User: The target is a histidine kinase from Rhodospirillales, possibly just one domain of it: MFKCSHAQNTDWKTTLDDCLHNLEKNSSANLGFLYITEPIAPFLSSILETLKADTGIEKWVGSVGMGICAIGNDEGKEYFDVPAIAILTAYLPPDSFEIMETIDEIVDEHVDEPIDENDLSQVPPIILIHADCGNEQVLEIMNDIAIGTEGYLLGALTLSEAPKHHAAGCVTGGGVSGLILNSEVNVVTALTQGCQPIGISHQITECSENFIIGLDGRNAVEVFQEDIGDILSRDLDKTAGFVHVALPVLGSDTGDYVVRNLLGVDPEEGVFAIAAPVEPGDQLMFVNRDSNTAQKDLAEMVLKLQKRAENSIKGGIYISCIARGPNMFGEVNAEIQIIKNILGNIPLIGLYANGEISNNRLYSYTGVLTLFT
The starting minibinder is: MSRREQIKRTLRLAFKDFSEEEIEEMVEAILEGIEEGSRSAALNFYFYFFSNNPLKTPQFESIVRLFV

Modelled complex:
């Protein structure tokens, strides 16, 4: 049984009181999820202490976010730049989950393999993580967790002025923490990116670091302008905010790719910059961010996930990018409302992240929806 | 191209409306992050500089991740 409550107000105490007042009783709950916004980040410890006392739940997983969202109390809401709290309480089978305490550094000294090798054949766990963007080793730590657990990582890179901005049983920070779910917990997950291909794939023929100079033996900016068309090319500065690149994932059998920022275009020098290093011979394809494309792709993803859940949805978690939400979908609440229109009043908690993790990969401009079934 | 020149040119393309002084401040924040081995130093500049502009946050963060 899952229950969700969310509220905004002028201060952390009033916000939490409102949130708890609206929270349906869930006396069997043994796990809590907590997302709060940056304005009340300094009070995370006080909020968590109050939640434990009021609900009787000791195990909490969560984070501060620059934005949060929720479906609860018959409404879907997104909160940015205001004091806001979202809470999801759940009952999961008692030995089905474990709090993952913070890992904040790579230990170069390798650890011997587990003594019982038979346990390595288990069904892979699902691991919800919150990963501190400010830790320089954060991506290496994520890789080590994925290798060591053979698990399916999903979650968020997080950023806050508060150095301890995570909850994992207690207030923590500076590394990667979260929740480990074994095969007794049924989940389905999918992602949406809201980008569509423009034109065709190109080969990089001349580049310097992250600067693209030649595509298919031609001037890179000319190729870019031809692909995006006359209307978009008239204001190249604005297109850098809406057009990005897709880069293939090397070694992928499924043709996987990731989206990286188009940082800017210099038509006088015939160069553009992206947020990734490149080498001659690499492939790239332009993609665009478009509100209608993002809405359609999100709705299609949610419908597909609903079908996979076979009408058995207990609750969910939605990790979205800080560049999504009203800036992508046109107005506050538009993104979460698309989810609510399809799934109904399911209990759902969400975070606007500084990077989205799904299947052990870091994404940008992405939404990751996970449903407990 | 030197690391400083690569950072500066990337920032100029990403933040064309910014003054040269503002670009140099971003360059120094990123170089400080590289020297200290700490993304936190560079990303704390974000809270100071971009607190009212969430659309620029992904660009600056992606540049910090590219270099730090």
């Amino acid at each position: 049984m899952f229950k969700c409550s969310h509220a905004q107000n002028t201060d952390w105490k009033t916000t939490l009181d409102d949130c708890l007042h609206n929270l349906e009783k869930n006396s069997s709950a043994n796990l809590g999820f907590l997302y709060i916004t940056e304005p009340i980040a300094p009070f995370l410890s006080s909020i968590l202490e109050t939640l434990k006392a009021d609900t009787g739940i000791e195990k909490w997983v969560g984070s501060v976010g620059m934005g949060i969202c929720a479906i609860g109390n018959d409404e879907g809401k997104e909160y940015f730049d205001v004091p806001a709290i979202a809470i999801l309480t759940a009952y999961l089978p008692p030995d089905s989950f474990e709090i993952m305490e913070t890992i904040d550094e790579i230990v170069d000294e390798h650890v011997d393999e587990p003594i019982d090798e038979n346990d390595l054949s288990q069904v892979p766990p699902i691991i919800l993580i919150h990963a501190d963007c400010g830790n320089e080793q954060v991506l290496e730590i994520m890789n080590d967790i994925a290798i060591g657990t053979e698990g399916y990582l999903l979650g968020a890179l997080t950023l806050s002025e508060a150095p301890k901005h995570h909850a994992a049983g207690c207030v923590t920070g500076g590394g990667v923490s979260g929740l480990i779910l074994n095969s007794e917990v049924n989940v389905v997950t999918a992602l949406t990116q809201g980008c569509q291909p423009i034109g065709i794939s190109h080969q990089i023929t001349e580049c310097s670091e992250n600067f693209i100079i030649g595509l298919d033996g031609r001037n890179a900016v000319e190729v870019f302008q031809e692909d995006i068309g006359d209307i978009l090319s008239r204001d190249l500065d604005k297109t850098a905010g809406f057009v990005h690149v897709a880069l293939p994932v090397l070694g992928s059998d499924t043709g996987d790719y990731v989206v990286r920022n188009l940082l800017g275009v210099d038509p006088e020098e015939g160069v553009f910059a992206i947020a990734a290093p490149v080498e001659p011979g690499d492939q790239l394809m332009f993609v665009n961010r478009d509100s209608n494309t993002a809405q359609k792709d999100l709705a299609e993803m949610v419908l597909k996930l609903q079908k996979r859940a076979e009408n058995s949805i207990k609750g969910g978690i939605y990790i979205s990018c800080i560049a999504r939400g009203p800036n992508m979908f046109g107005e506050v609440n538009a993104e979460i409302q698309i989810i609510k229109n399809i799934l109904g009043n399911i209990p759902l908690i969400g975070l606007y992240a500084n990077g989205e993790i799904s299947n052990n990969r870091l994404y940008s401009y992405t939404g990751v929806l996970t449903l407990f079934t | 191209m030197s690391r400083r020149e690569q950072i500066k040119r990337t920032l100029r393309l990403a933040f064309k409306d910014f003054s040269e002084e503002e670009i140099e401040e971003m360059v120094e924040a990123i170089l400080e992050g590289i020297e200290e081995g700490s993304r936190s130093a560079a990303l704390n500049f974000y809270f100071y500089f971009f607190s009212n502009n969430p659309l620029k946050t992904p660009q600056f963060e992606s540049i910090v991740r590219l270099f730090v």
Where do they meet?

Model: The binder's first helix lies against target Asn210, Phe211 and Leu263. Its third covers target Cys133, Gly134 and Leu159 to Glu161, and its fourth reaches target Asn261, Ile322 and Asn354. All structures and effects on binding here are computed rather than measured.

User: The first round is p.Tyr48Lys, in the binder's third helix, where the tyrosine has no stable contact with the target. Is this variant a weaker or stronger partner?

Model: Stronger, the predictions say, so it becomes the baseline. Lys48 makes no lasting contact either, leaving the gain unexplained. A lysine may simply suit this position in the helix better.

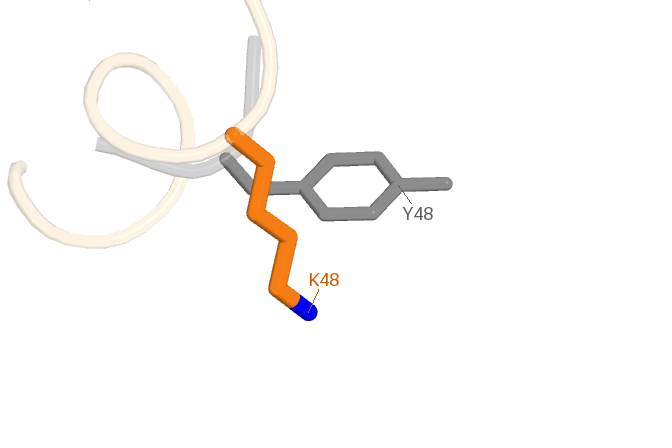
Binder p.Tyr48Lys, with the old side chain gray and the new one orange; target residues, blue in these close-ups, are too distant to appear here. The close-ups each come from a single predicted structure, whose polar contacts are dashed; only those that persist from model to model count as bonds in the text.

User: Binder Leu43, in the same helix, rests on target Cys133 and Leu159. Does p.Leu43Ala reduce binding?

Model: Yes, predicted binding falls. Alanine only grazes Leu159, and nearby binder residues lose contacts with target Gly134 and Glu136. A methyl group is probably too short to cover this hydrophobic patch.

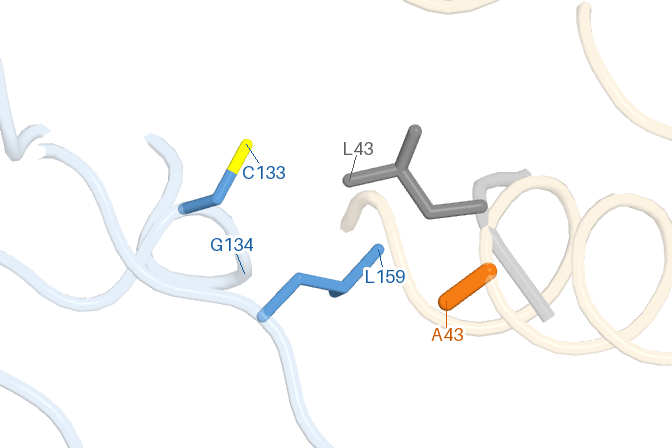
Binder p.Leu43Ala beside target Cys133, Gly134 and Leu159.

User: In the fourth helix, binder Glu61 hydrogen-bonds to target Asn354, and binder Ser62 to target Asn261. With p.Glu61Thr and p.Ser62Gly, does the binder become less sticky?

Model: Yes, far less sticky in the prediction, and no reliable bound arrangement emerges. Glycine lacks serine's hydroxyl, threonine has less reach than glutamate, and both form helices less readily. Either change could be responsible.

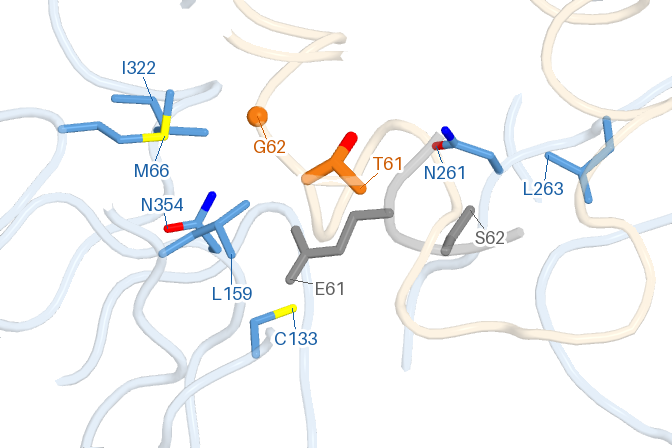
Binder p.Glu61Thr and p.Ser62Gly, with target residues including Asn261 and Asn354.

User: Binder Asn52 sits in a loop and just brushes target Asp81. Keep or toss p.Asn52Gly, binding-wise?

Model: Either, as predicted binding is about the same. The baseline keeps asparagine. Glycine also brushes Asp81, suggesting that this side chain contributes little. Hydrogen bonds from binder Ser40 to target Gly134 and binder Gln59 to target Leu263 disappear at no evident cost.

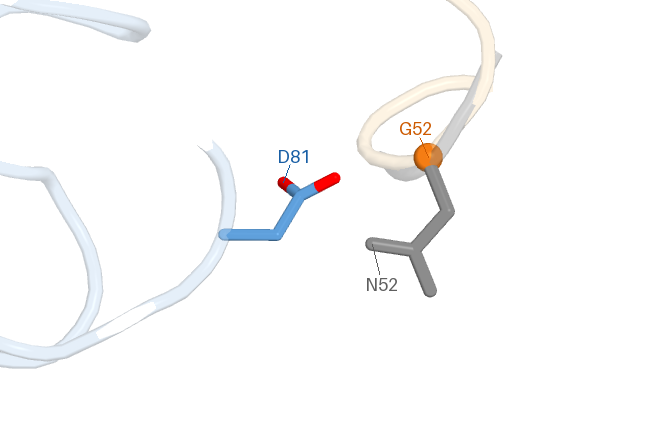
Binder p.Asn52Gly near target Asp81.

User: Binder Ala14, in the first helix, sits against target Leu263. Does p.Ala14Met weaken or strengthen binding?

Model: It is predicted to weaken it. Methionine still touches Leu263. The same Ser40 and Gln59 hydrogen bonds vanish, but that was harmless in the previous round, so crowding by the longer side chain seems a likelier cause.

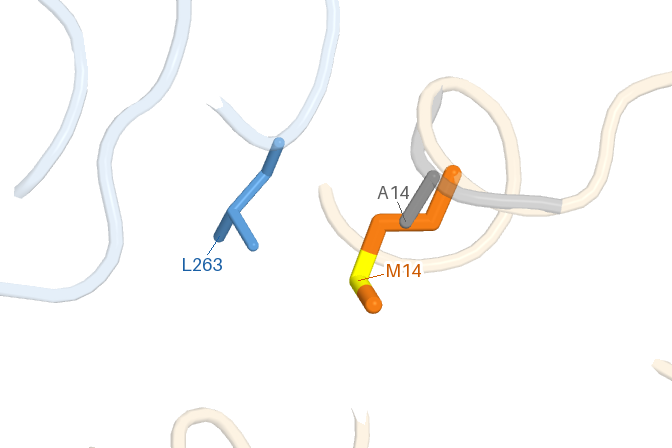
Binder p.Ala14Met against target Leu263.

User: Now p.Ala14Asp comes with p.Ser62Glu, replacing the binder residues that meet target Leu263 and Asn261. Is that a weaker or stronger partner?

Model: Much weaker, it appears from the modelling, which finds no convincing placement. Aspartate would bring a charge up to a hydrophobic leucine, and glutamate may be too long for serine's spot. Their effects can't be separated.

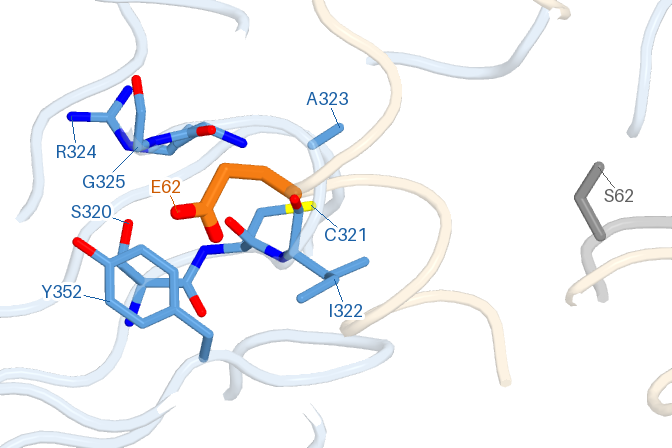
Binder p.Ser62Glu, with the variant laid onto the earlier pose, near target Cys321, Ile322, Ala323 and Tyr352.

User: Binder Arg39, in the third helix, lies against target Gly134 and Glu136, with a backbone hydrogen bond to Gly134. Does p.Arg39Glu reduce binding?

Model: No, predicted binding holds, and the baseline stays. The binder shifts, however. Glu39 meets target Leu139, and binder Ser40 trades its bond to Gly134 for bonds to the backbone of target Val138 and Leu139. Binder Leu43 leaves its patch. The new contacts may offset the lost ones, so a positive charge at 39 seems dispensable.

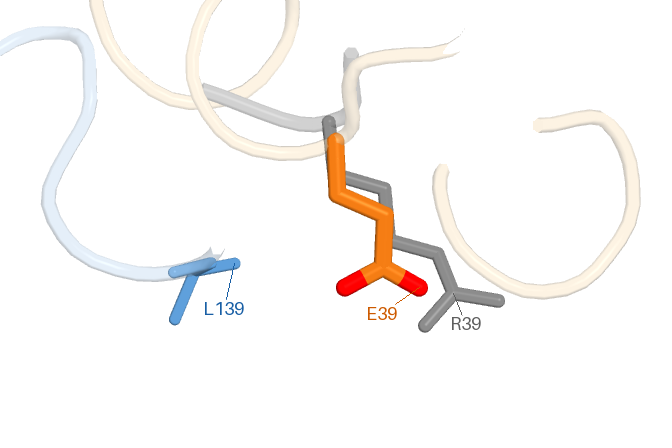
Binder p.Arg39Glu near target Leu139, with the old binder laid onto the new pose.

User: Back to binder Leu43, on target Cys133 and Leu159. With p.Leu43Pro, does the binder become less sticky?

Model: Yes, predicted stickiness drops sharply, and the binder can't be placed with confidence. Proline lacks both leucine's reach and the backbone NH that a helix uses for hydrogen bonding, so it probably distorts the helix as well as uncovering the patch.

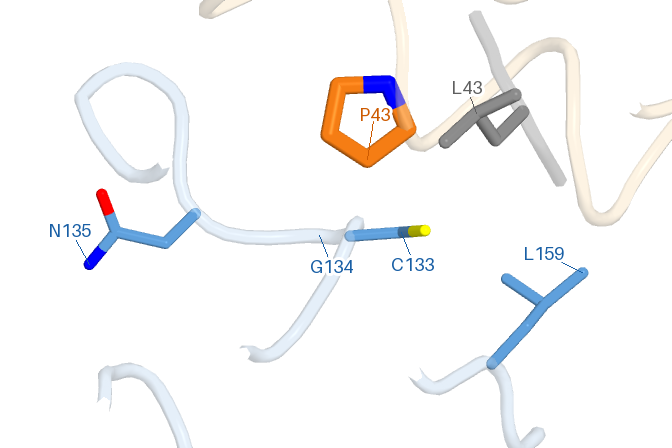
Binder p.Leu43Pro with target Cys133, Gly134, Asn135 and Leu159.

User: Binder Met1, at the chain's tip, touches target Phe211, while binder Arg39 meets target Gly134 and Glu136. Keep or toss p.Met1Thr with p.Arg39Lys?

Model: Toss, because predicted binding worsens. Thr1 has no lasting contact, and Lys39 touches only Gly134. Binder Leu13 also leaves target Phe211, although binder Arg9 gains a salt bridge to target Asp266. Reduced cover of the phenylalanine ring could explain the loss, but neither change is tested alone.

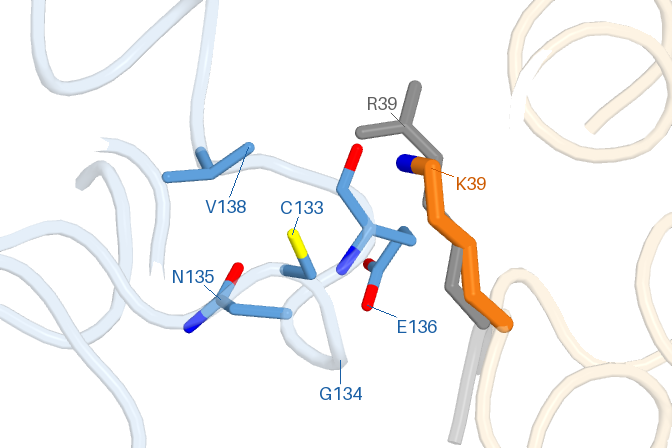
Binder p.Arg39Lys near target Gly134, Asn135 and Glu136.

User: Does p.Ala14Ile, at the binder alanine touching target Leu263, weaken or strengthen binding?

Model: It weakens predicted binding greatly, leaving no trustworthy pose. Isoleucine branches right next to the backbone, so it may be harder to accommodate than flexible methionine. Every replacement tried here is larger than alanine, which suggests that space is tight.

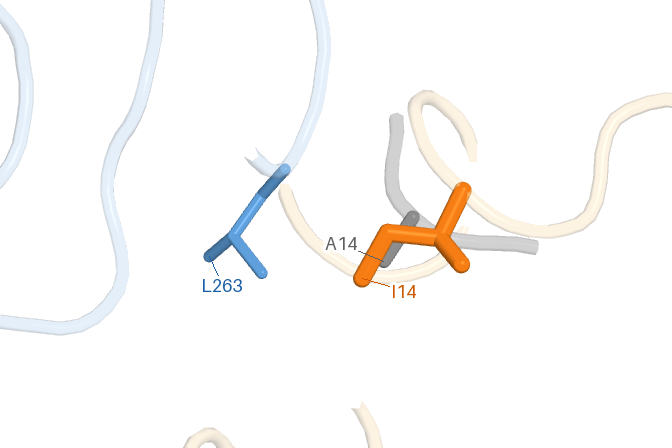
Binder p.Ala14Ile beside target Leu263.

User: In the third helix, binder Ser40 shares a backbone hydrogen bond with target Gly134, and binder Phe47 lies across target Leu159, Ser160 and Glu161. Do p.Ser40Leu and p.Phe47Val make a weaker or stronger partner?

Model: A far weaker one, by prediction. Leu40 only skims Gly134 and Ser160, Val47 keeps just Glu161, and binder Tyr46 loses target Leu159. Valine probably can't replace the ring's broad surface, though the bulkier residue at 40 may share the blame.

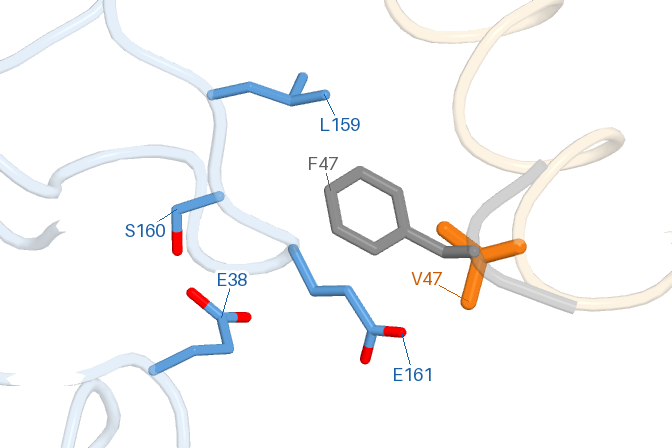
Binder p.Phe47Val with target Glu38, Leu159, Ser160 and Glu161.

User: Binder Lys16, in a loop, forms a salt bridge with target Asp237 and a hydrogen bond to the backbone of target Val265. Binder Arg39 meets target Gly134 and Glu136. Does p.Lys16Pro with p.Arg39Gly reduce binding?

Model: Yes, predicted binding falls steeply, and no dependable pose is found. Proline removes the charged group and constrains the loop, while glycine may loosen the third helix. Either or both could matter.

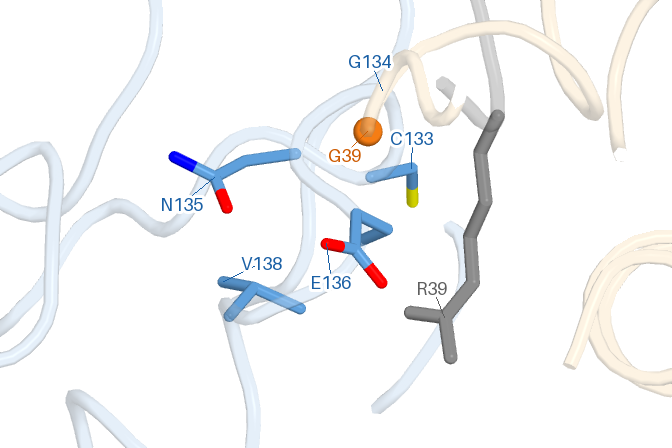
Binder p.Arg39Gly, with the variant laid onto the earlier pose, near target Gly134, Asn135 and Glu136.

User: Binder Arg9, in the first helix, leans on target Phe211, and binder Phe47 covers target Leu159 to Glu161. With p.Arg9Ala and p.Phe47Glu, does the binder become less sticky?

Model: Yes, it is expected to be much less sticky. Ala9 still touches Phe211, but Glu47 ends up close to the like charge of target Glu161, and binder Leu43 loses target Cys133. Repulsion and the missing ring are plausible causes, although a cost from losing Arg9 can't be excluded.

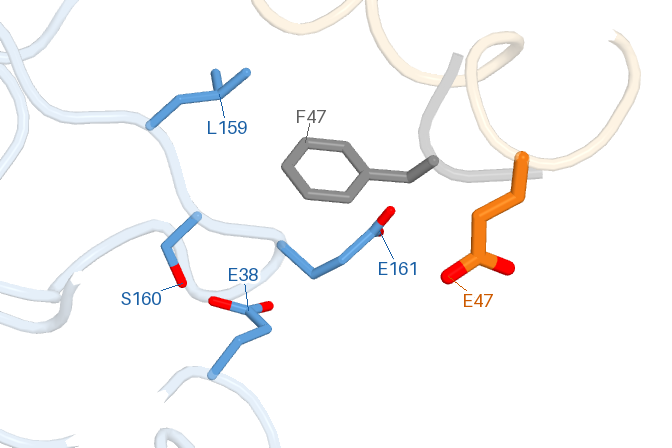
Binder p.Phe47Glu near target Glu38, Leu159, Ser160 and Glu161.

User: Binder Asn52 brushes target Asp81, and binder Pro58, in the fourth helix, rests on target Ile322. Keep or toss p.Asn52Lys with p.Pro58His?

Model: Keep. Predicted binding improves greatly, and both changes enter the baseline. Lys52 still only brushes Asp81. His58 hydrogen-bonds to target Asn261 and fits against target Ile322, Ala323 and Tyr365. Binder Pro54 and Leu55 now meet Ile322 and Ala323, respectively, while binder Glu61 moves from target Asn354 to Cys133.

Histidine offers a flat ring with polar nitrogens, which suits this mixed surface, and removing proline may help the helix. The contacts point toward His58, but only the pair is tested.

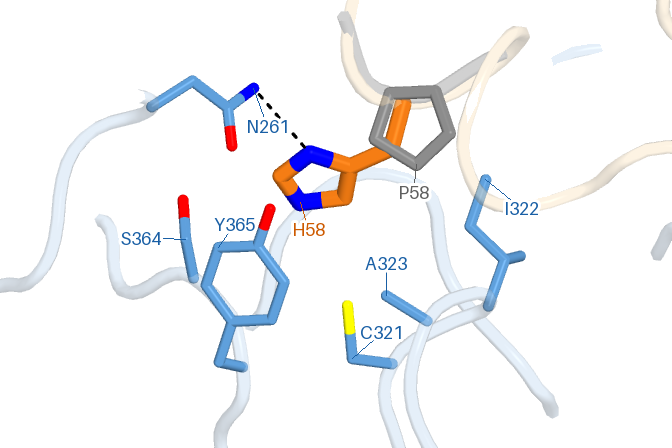
Binder p.Pro58His with target residues including Asn261, Ile322, Ala323 and Tyr365.

User: In this baseline, binder Ser40 hydrogen-bonds to the backbone of target Gly134. Does p.Ser40Asp weaken or strengthen binding?

Model: Neither, since predicted binding is about steady, so serine stays. Asp40 has no persistent contact. Binder Glu61 returns from target Cys133 to Asn354, and binder Ala14 loses touch with target Leu263. The bond to Gly134 again looks expendable.

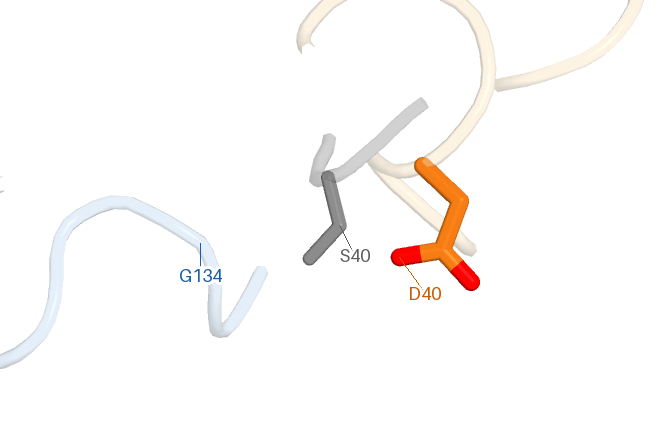
Binder p.Ser40Asp near target Gly134.

User: Which design is best overall?

Model: The one carrying p.Tyr48Lys, p.Asn52Lys and p.Pro58His. It is predicted to bind far better than the start, with a confidently modelled interface. Its sequence is: MSRREQIKRTLRLAFKDFSEEEIEEMVEAILEGIEEGSRSAALNFYFKFFSKNPLKTHQFESIVRLFV

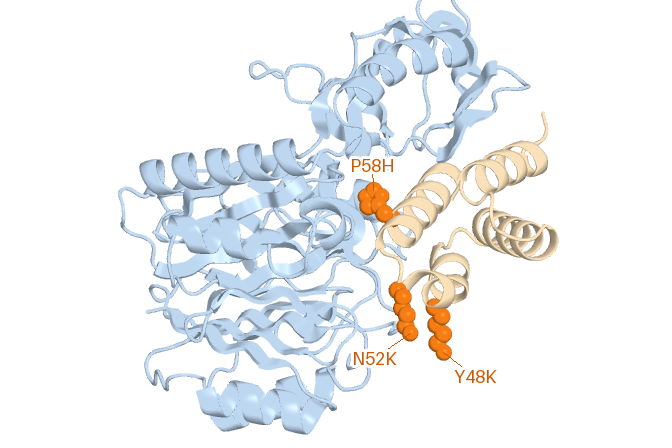
The whole final complex, with the target pale blue, the binder pale orange and side chains that differ from the start as orange spheres.

User: What does this target want from a binder?

Model: The predictions favor contact from three helices. In the first, they favor a small residue at binder position 14, facing target Leu263. Binder Arg9 and Leu13 cover target Phe211 alongside it.

In the third, they favor a sizeable hydrophobic side chain at 43, over target Cys133 and Leu159, and probably an aromatic ring at 47, reaching Leu159 and Glu161. Lysine does better than tyrosine at 48 without engaging the target.

In the fourth, they favor histidine at 58, introduced together with Lys52, against target Asn261, Ile322, Ala323 and Tyr365. A small polar residue at 62 also looks worth keeping for its bond to Asn261, though that evidence comes from paired changes.

Binder positions 39, 40 and 52 tolerate some substitutions. The predictions argue against bulk at 14, alanine or proline at 43 and, less certainly, a small or acidic residue at 47.